The target is a CBS domain protein from Leptospira borgpetersenii.

Target sequence: MTAKDLMTSPVVFFLESEPISRVQDIFVQKRFRHVPVLDEKNTLCGIISDRDWMRWKLEHISETELGKTIGKIMKTRVLSVQIQAGIGEIVKVLFEERIGCLPVVNDSFQTIGIITRSDVLRAILRINEREFLA

Starting binder sequence: VDEIIERLLEDIEDFLFDILYHIYETRQGSPEFLRLLRQAARLYAEFTRAERGTEEQIDDLAELLDALARAAEEYREARRRRR

In silico complex, binder last:
């Protein structure tokens, strides 16, 4: 079982050039916890979480959102995996790096999917016992 | 009430993932421990699809927590026997 089997596609994402008001719309209306941020070439360049957004809003409660883009507030240190990454590697990265999601990228670093801890937990229902230990 | 259930589900998710990490890291798990983990994952998946906390869902959550406690104990015993 690999990232191809685990990932959600098509990917819900932001563009780094979008206004930060877009972030509120997504996190209020949807139950996403993490959303990848792409550049104009659809290359993974960041990630933003509902927690990061809430923290930013509290720290900037008196400030205007005018002129601010998602690229200015996103987390830029983003881990990703290739489509062939095995479930064991994915579990290890998610746990050891203390992250809730993991973008899946192709050889050109374009985001083709996303994997959450929930996706992995649901996938173990389809795995046989020998594959668990392999 | 719904907020409390969501927090419990997040704690359950973290607990299940911790178990899964240790299984892959140590390459160990008994067949019965793996079955318990799958049952807990199934209950978790059903709760995350449910829209509301009913009395039945609260009872199912209590059974899930009990299953998680037993799974953790069996996992700890398996690691000790390896030593």
């Amino acid at each position: 079982m690999t990232a191809k089997d685990l990932m959600t596609s098509p990917v819900v994402f932001f563009l780094e050039s979008e206004p930060i008001s877009r972030v509120q719309d997504i996190f209020v209306q949807k139950r996403f916890r993490h959303v990848p941020v792409l550049d104009e070439k659809n290359t993974l360049c960041g990630i933003i979480s509902d927690r990061d957004w809430m923290r930013w809003k509290l720290e900037h409660i008196s400030e205007t959102e005018l002129g601010k883009t998602i690229g200015k507030i996103m987390k830029t240190r983003v881990l990703s995996v290739q489509i062939q990454a095995g479930i064991g590697e994915i579990v290890k990265v998610l746990f050891e790096e203390r992250i809730g999601c993991l973008p899946v990228v192709n050889d050109s670093f374009q985001t083709i999917g996303i994997i959450t801890r929930s996706d992995v937990l649901r996938a173990i229902l389809r795995i046989n016992e020998r594959e668990f230990l392999a | 009430v719904d907020e409390i259930i969501e927090r419990l589900l997040e704690d359950i998710e973290d607990f299940l993932f911790d178990i899964l990490y240790h299984i892959y890291e140590t390459r160990q798990g008994s067949p019965e421990f793996l079955r318990l983990l799958r049952q807990a994952a199934r209950l978790y998946a059903e709760f995350t699809r449910a829209e509301r906390g009913t009395e039945e869902q609260i009872d199912d959550l209590a059974e899930l927590l009990d299953a998680l406690a037993r799974a953790a104990e069996e996992y700890r015993e398996a690691r000790r026997r390896r030593r």

Every structure here is modeled, and every verdict on binding is a prediction drawn from those models, not a measurement.

We begin with the replacement L37I in the binder's second helix, where the leucine rests against target I124 and F132. The design scores level with the starting binder, which remains the incumbent, our best so far. Isoleucine only grazes I124, so the leucine's packing probably contributes little.

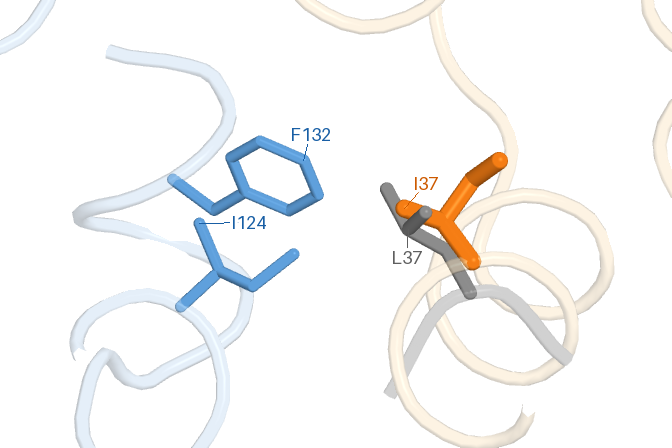
L37I beside target I124 and F132, with the old side chain gray, the new one orange and target residues blue. Here and below, any dashes link polar atoms that lie close in one sampled model; the description keeps to bonds found in a majority of the models.

E25R reverses a charge in the first helix, where the glutamate lies near the similarly charged target E96. Predicted affinity is essentially unchanged, and E25 stays. Arginine finds no steady partner, and binder R27 loses a hydrogen bond to the target backbone, perhaps offsetting any relief from repulsion.

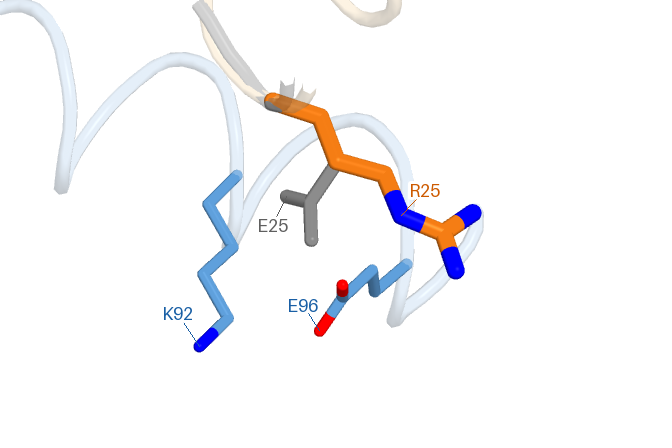
E25R with target K92 and E96.

Now combine D18L, R27L, P31R and A45E. The original residues touch target F95, the A134 backbone, E129 and R122, respectively. This design ranks worse than the incumbent and is dropped. It has no reliable modeled placement, so contacts cannot tell us which replacement is responsible.

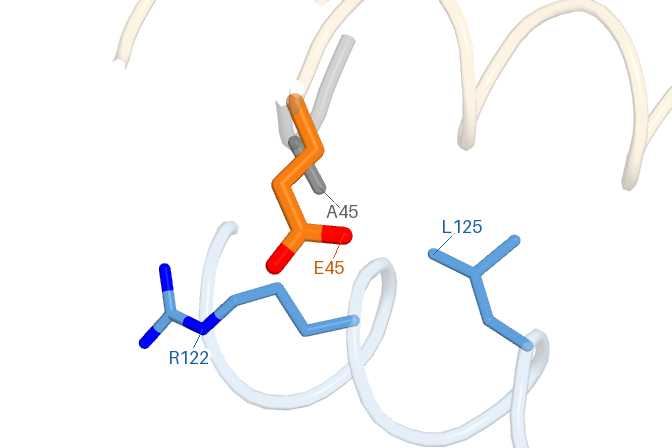
A45E with target R122 and L125.

L34W enlarges a second-helix residue that lies against target E129 and F132. Predicted affinity is higher, and this becomes the incumbent. Tryptophan keeps both partners and adds I124 and N128, suggesting that its broad ring covers surface leucine cannot reach. Elsewhere, binder E25 gains a salt bridge to target K92.

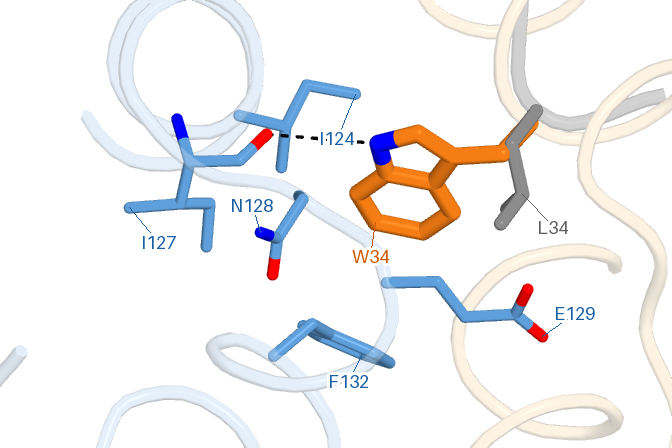
L34W among target I124, I127, N128, E129 and F132.

The next design carries E10Q, Y21I, P31K and R38H. Binder E10 forms salt bridges with target R33 and R51, Y21 meets K92, F95 and E96, P31 brushes E129, and R38 hydrogen-bonds to the backbone of I124 and L125. It scores below the incumbent and is set aside. H38 still bonds to the target backbone, but Q10 loses the salt bridges and I21 the hydrogen bond to E96. Either loss could matter, though neither is tested alone.

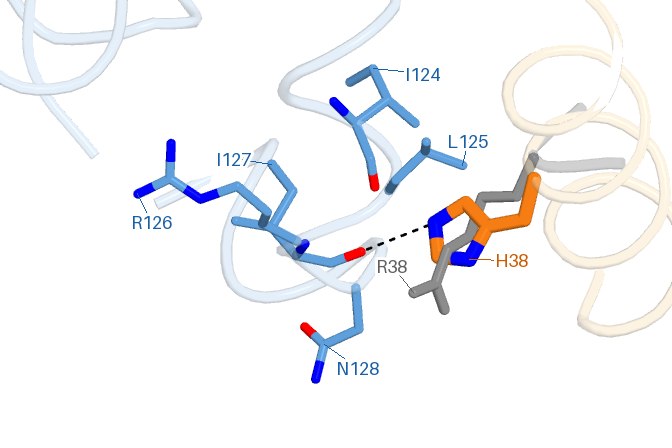
R38H beside target I124, L125 and I127.

A45F puts an aromatic ring in the second helix, where alanine touches target R122. The design ranks better, so F45 is carried forward. Phenylalanine lies across target S118, L121 and R122, while binder Y44 gives up its packing on the first two. The new ring probably fills this patch more effectively.

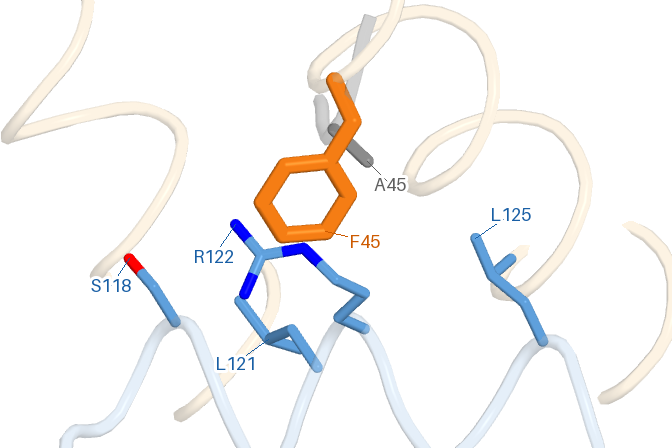
A45F with target S118, L121, R122 and L125.

In the binder's loop, G29S replaces a glycine that just reaches target E129. The ranking holds steady, and the incumbent stands. Serine packs against E129 and hydrogen-bonds to it, but such a bond may do little more than replace one with water.

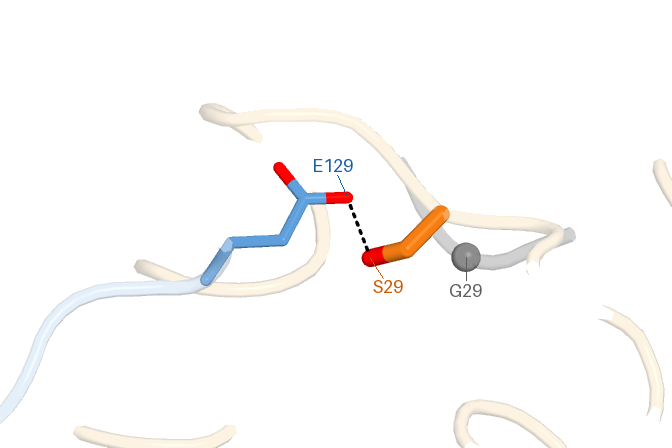
G29S next to target E129.

E6W alters a first-helix position with no lasting target contact. It scores about the same and is not kept. Tryptophan reaches target R31, apparently too peripheral a contact to matter.

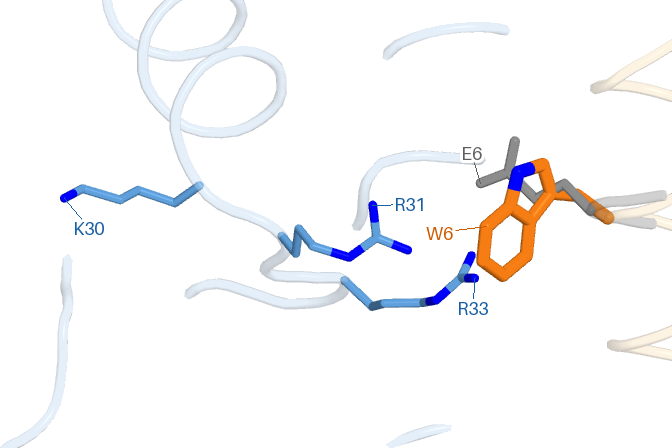
E6W near target K30, R31 and R33.

Consider R7A, Y24F and P31K together. Binder R7 sits near the positive target R51, Y24 lies against G88, K92 and F132, and P31 skims E129. Predicted affinity hardly moves, leaving the incumbent in place. F24 keeps the tyrosine's partners, suggesting that the hydroxyl is dispensable here, while A7 and K31 make little or no contact.

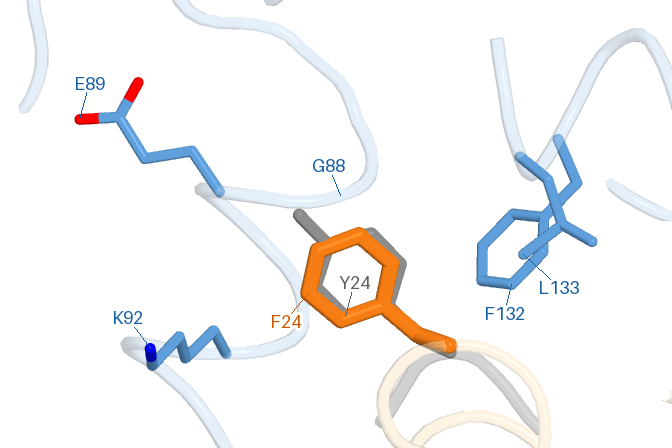
Y24F with target G88, K92 and F132.

Another design joins E13Q, Y21H, R38Q and R49D. Binder E13 touches target S118 and L121, Y21 spans V91, K92, F95 and E96, R38 bonds to the backbone of I124 and L125, and R49 has no steady partner. It scores above the incumbent, and all four replacements are adopted. D49 forms a salt bridge with target R122, H21 preserves the hydrogen bond to E96, Q38 bonds to the backbone of I124 and I127, and Q13 rests on L121. The new charge pair is a plausible reason, but we cannot separate its effect from the others.

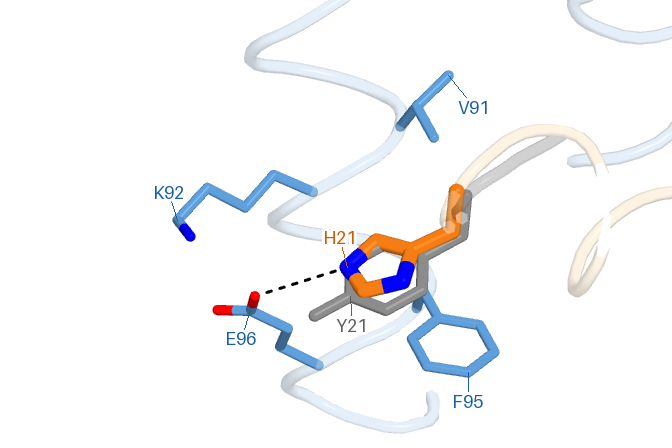
Y21H among target V91, K92, F95 and E96.

Next come E10D, F17M and G29K. Binder E10 pairs with target R51, F17 sits among V91, L94, F95, R117, V120 and L121, and the G29 backbone bonds to E129. Predicted affinity is higher, making this the incumbent. D10 keeps the salt bridge, M17 contacts V91, L94, R117 and L121, and K29 lies along E129 and L133. Binder Q13 also gains a hydrogen bond to target S118. Flexible methionine may suit this largely hydrophobic patch, and lysine its acidic neighbor, but the gain belongs to the set.

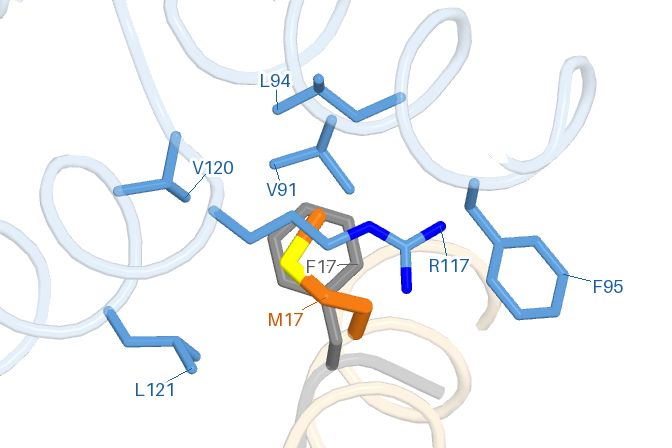
F17M among target V91, L94, F95, R117, V120 and L121.

D18P changes a first-helix residue that leans on target F95. The design ranks far worse and is discarded. Proline still touches F95, but binder M17, L20 and Y24 lose contact with target L94, V91 and K92, respectively. Lacking a backbone amide hydrogen, proline probably distorts the helix that presents these side chains.

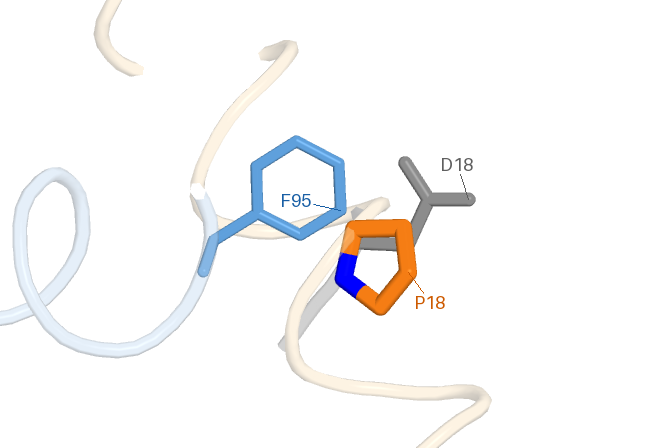
D18P beside target F95.

Take I23A, Y24F, R27Q and A67E. Binder I23 touches target F132, Y24 meets G88, E89, K92 and F132, R27 bonds to the L133 backbone, and A67, in the third helix, has no steady target contact. Predicted affinity is much lower, so none is retained. A23 no longer reaches F132, Q27 loses the backbone bond, and the binder's loop loses contacts with target E129. F24 stays well packed and appeared earlier in a neutral design, which makes those losses the likelier causes.

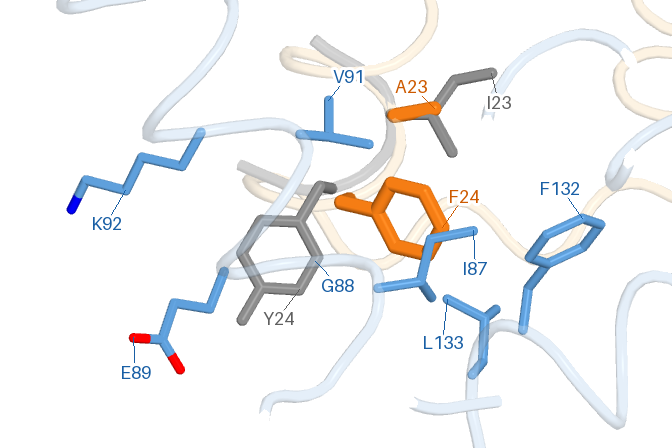
Y24F and I23A with target I87, G88, V91, K92 and F132.

L20H, I23F, Y24F and F45M all alter packing residues. Binder L20 contacts target V91, I124 and F132, I23 and Y24 also meet F132, and F45 covers S118, L121 and R122. The design scores far below the incumbent, which stays. No trustworthy arrangement of the complex emerges. Burying polar histidine at position 20 could be costly, although the other replacements may share the blame.

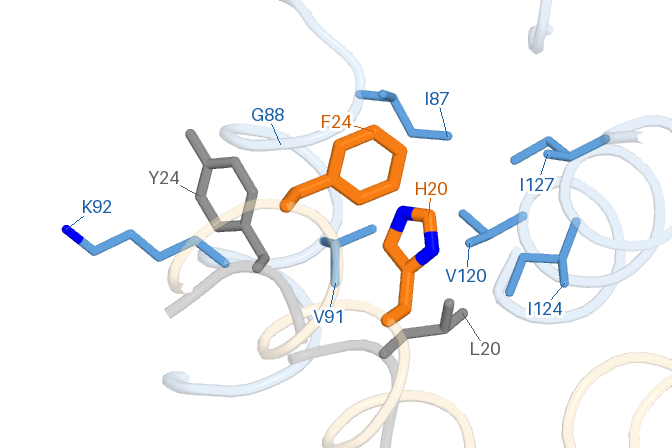
L20H and Y24F with target G88, V91, K92 and I124.

Now try E6R, P31L and R83Q. Of the old residues, P31 lightly touches target E129 and the others have no steady partner. The result is a near tie, and the incumbent is unchanged. L31 packs against target E129, F132 and L133, while R6 pairs with D50 but approaches the positive R33 and R51. That repulsion, and packing lost by binder L20 and Y24, may cancel the gains.

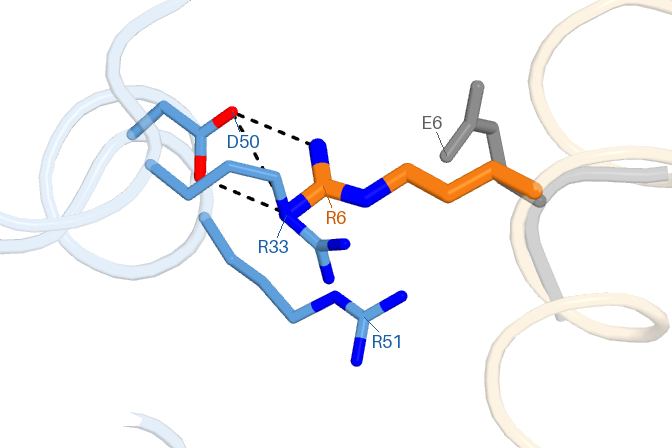
E6R near target R33, D50 and R51.

M17R, L20F, L37F and D49T arrive together. Binder M17 and L20 cover the patch around target V91, L37 touches I124, and D49 pairs with R122. This design ranks far worse and is not kept. Its placement is too uncertain to read contacts from. A buried charge, crowding by larger rings and removal of the salt bridge are all possible causes.

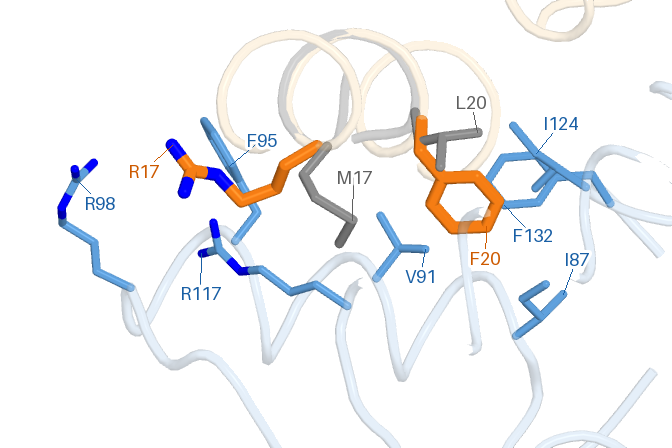
M17R and L20F, overlaid on the incumbent's pose, with target V91, F95, R117, I124 and F132.

L37P puts proline in the second helix, where leucine contacts target I124. Predicted affinity is about equal, and L37 stays. Proline scarcely reaches I124, and other contacts are both gained and lost. As with isoleucine, packing here seems to matter little, though the contacts do not explain why the helix tolerates proline.

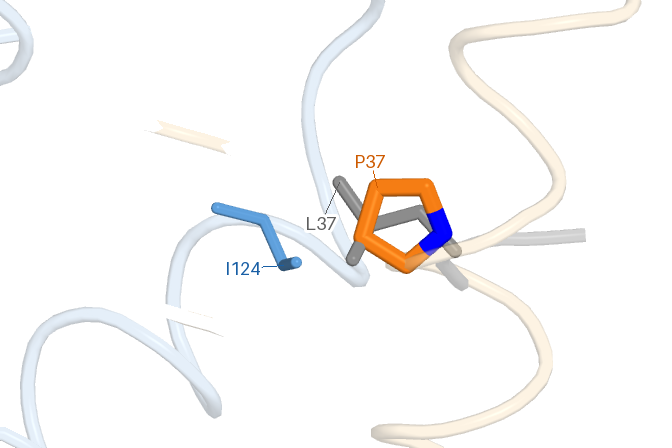
L37P beside target I124.

M17Q, W34H and L37W involve both contacting helices. Binder M17 sits against target V91, L94, R117 and L121, W34 covers I124, I127, N128, E129 and F132, and L37 touches I124. The design scores far below the incumbent and is dropped. The model cannot place it with confidence. A polar side chain at 17 and a smaller ring at 34 plausibly undermine hydrophobic packing, but the bulky W37 may also interfere.

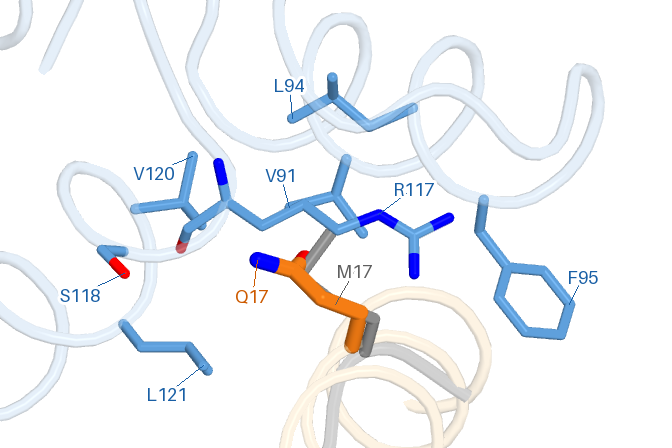
M17Q, overlaid on the incumbent's pose, with target V91, L94, R117 and L121.

The best design overall carries E10D, E13Q, F17M, Y21H, G29K, L34W, R38Q, A45F and R49D. It ranks far better than the starting binder, and its interface is predicted with confidence.

Final binder sequence: VDEIIERLLDDIQDFLMDILHHIYETRQKSPEFWRLLQQAARLYFEFTDAERGTEEQIDDLAELLDALARAAEEYREARRRRR

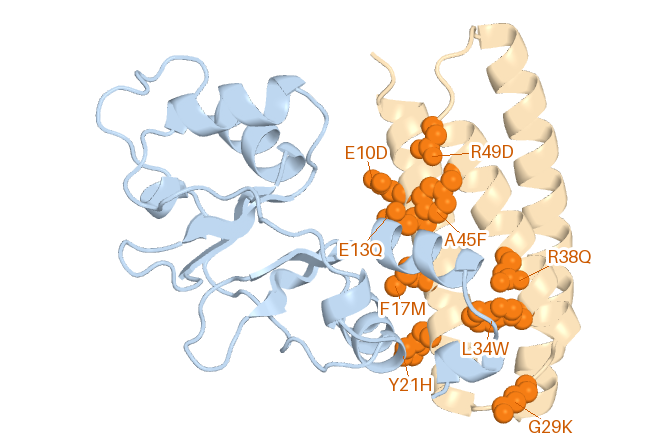
The whole final complex, with the target pale blue, the binder pale orange and side chains that differ from the start as orange spheres.

For this target, the predictions favor a hydrophobic center: binder M17 and L20 on the surface formed by target V91, L94, L121 and I124, with binder I23 and Y24 against target F132. The clearest evidence is for large aromatic side chains at binder positions 34 and 45, since W34 and F45 each raise predicted affinity as single replacements.

Around that center they favor complementary polar groups, though this evidence comes from combined replacements. Acidic binder residues at 10 and 49 face target R51 and R122, position 21 hydrogen-bonds to target E96, and donors at 27 and 38 reach the target backbone.

The predictions argue against proline at binder position 18 and, less directly, against polar or charged residues at 17 and 20 or trimming 23 and 27 together. Extra contacts from positions 6 and 31 bring no evident gain, so a new contact need not mean higher predicted affinity.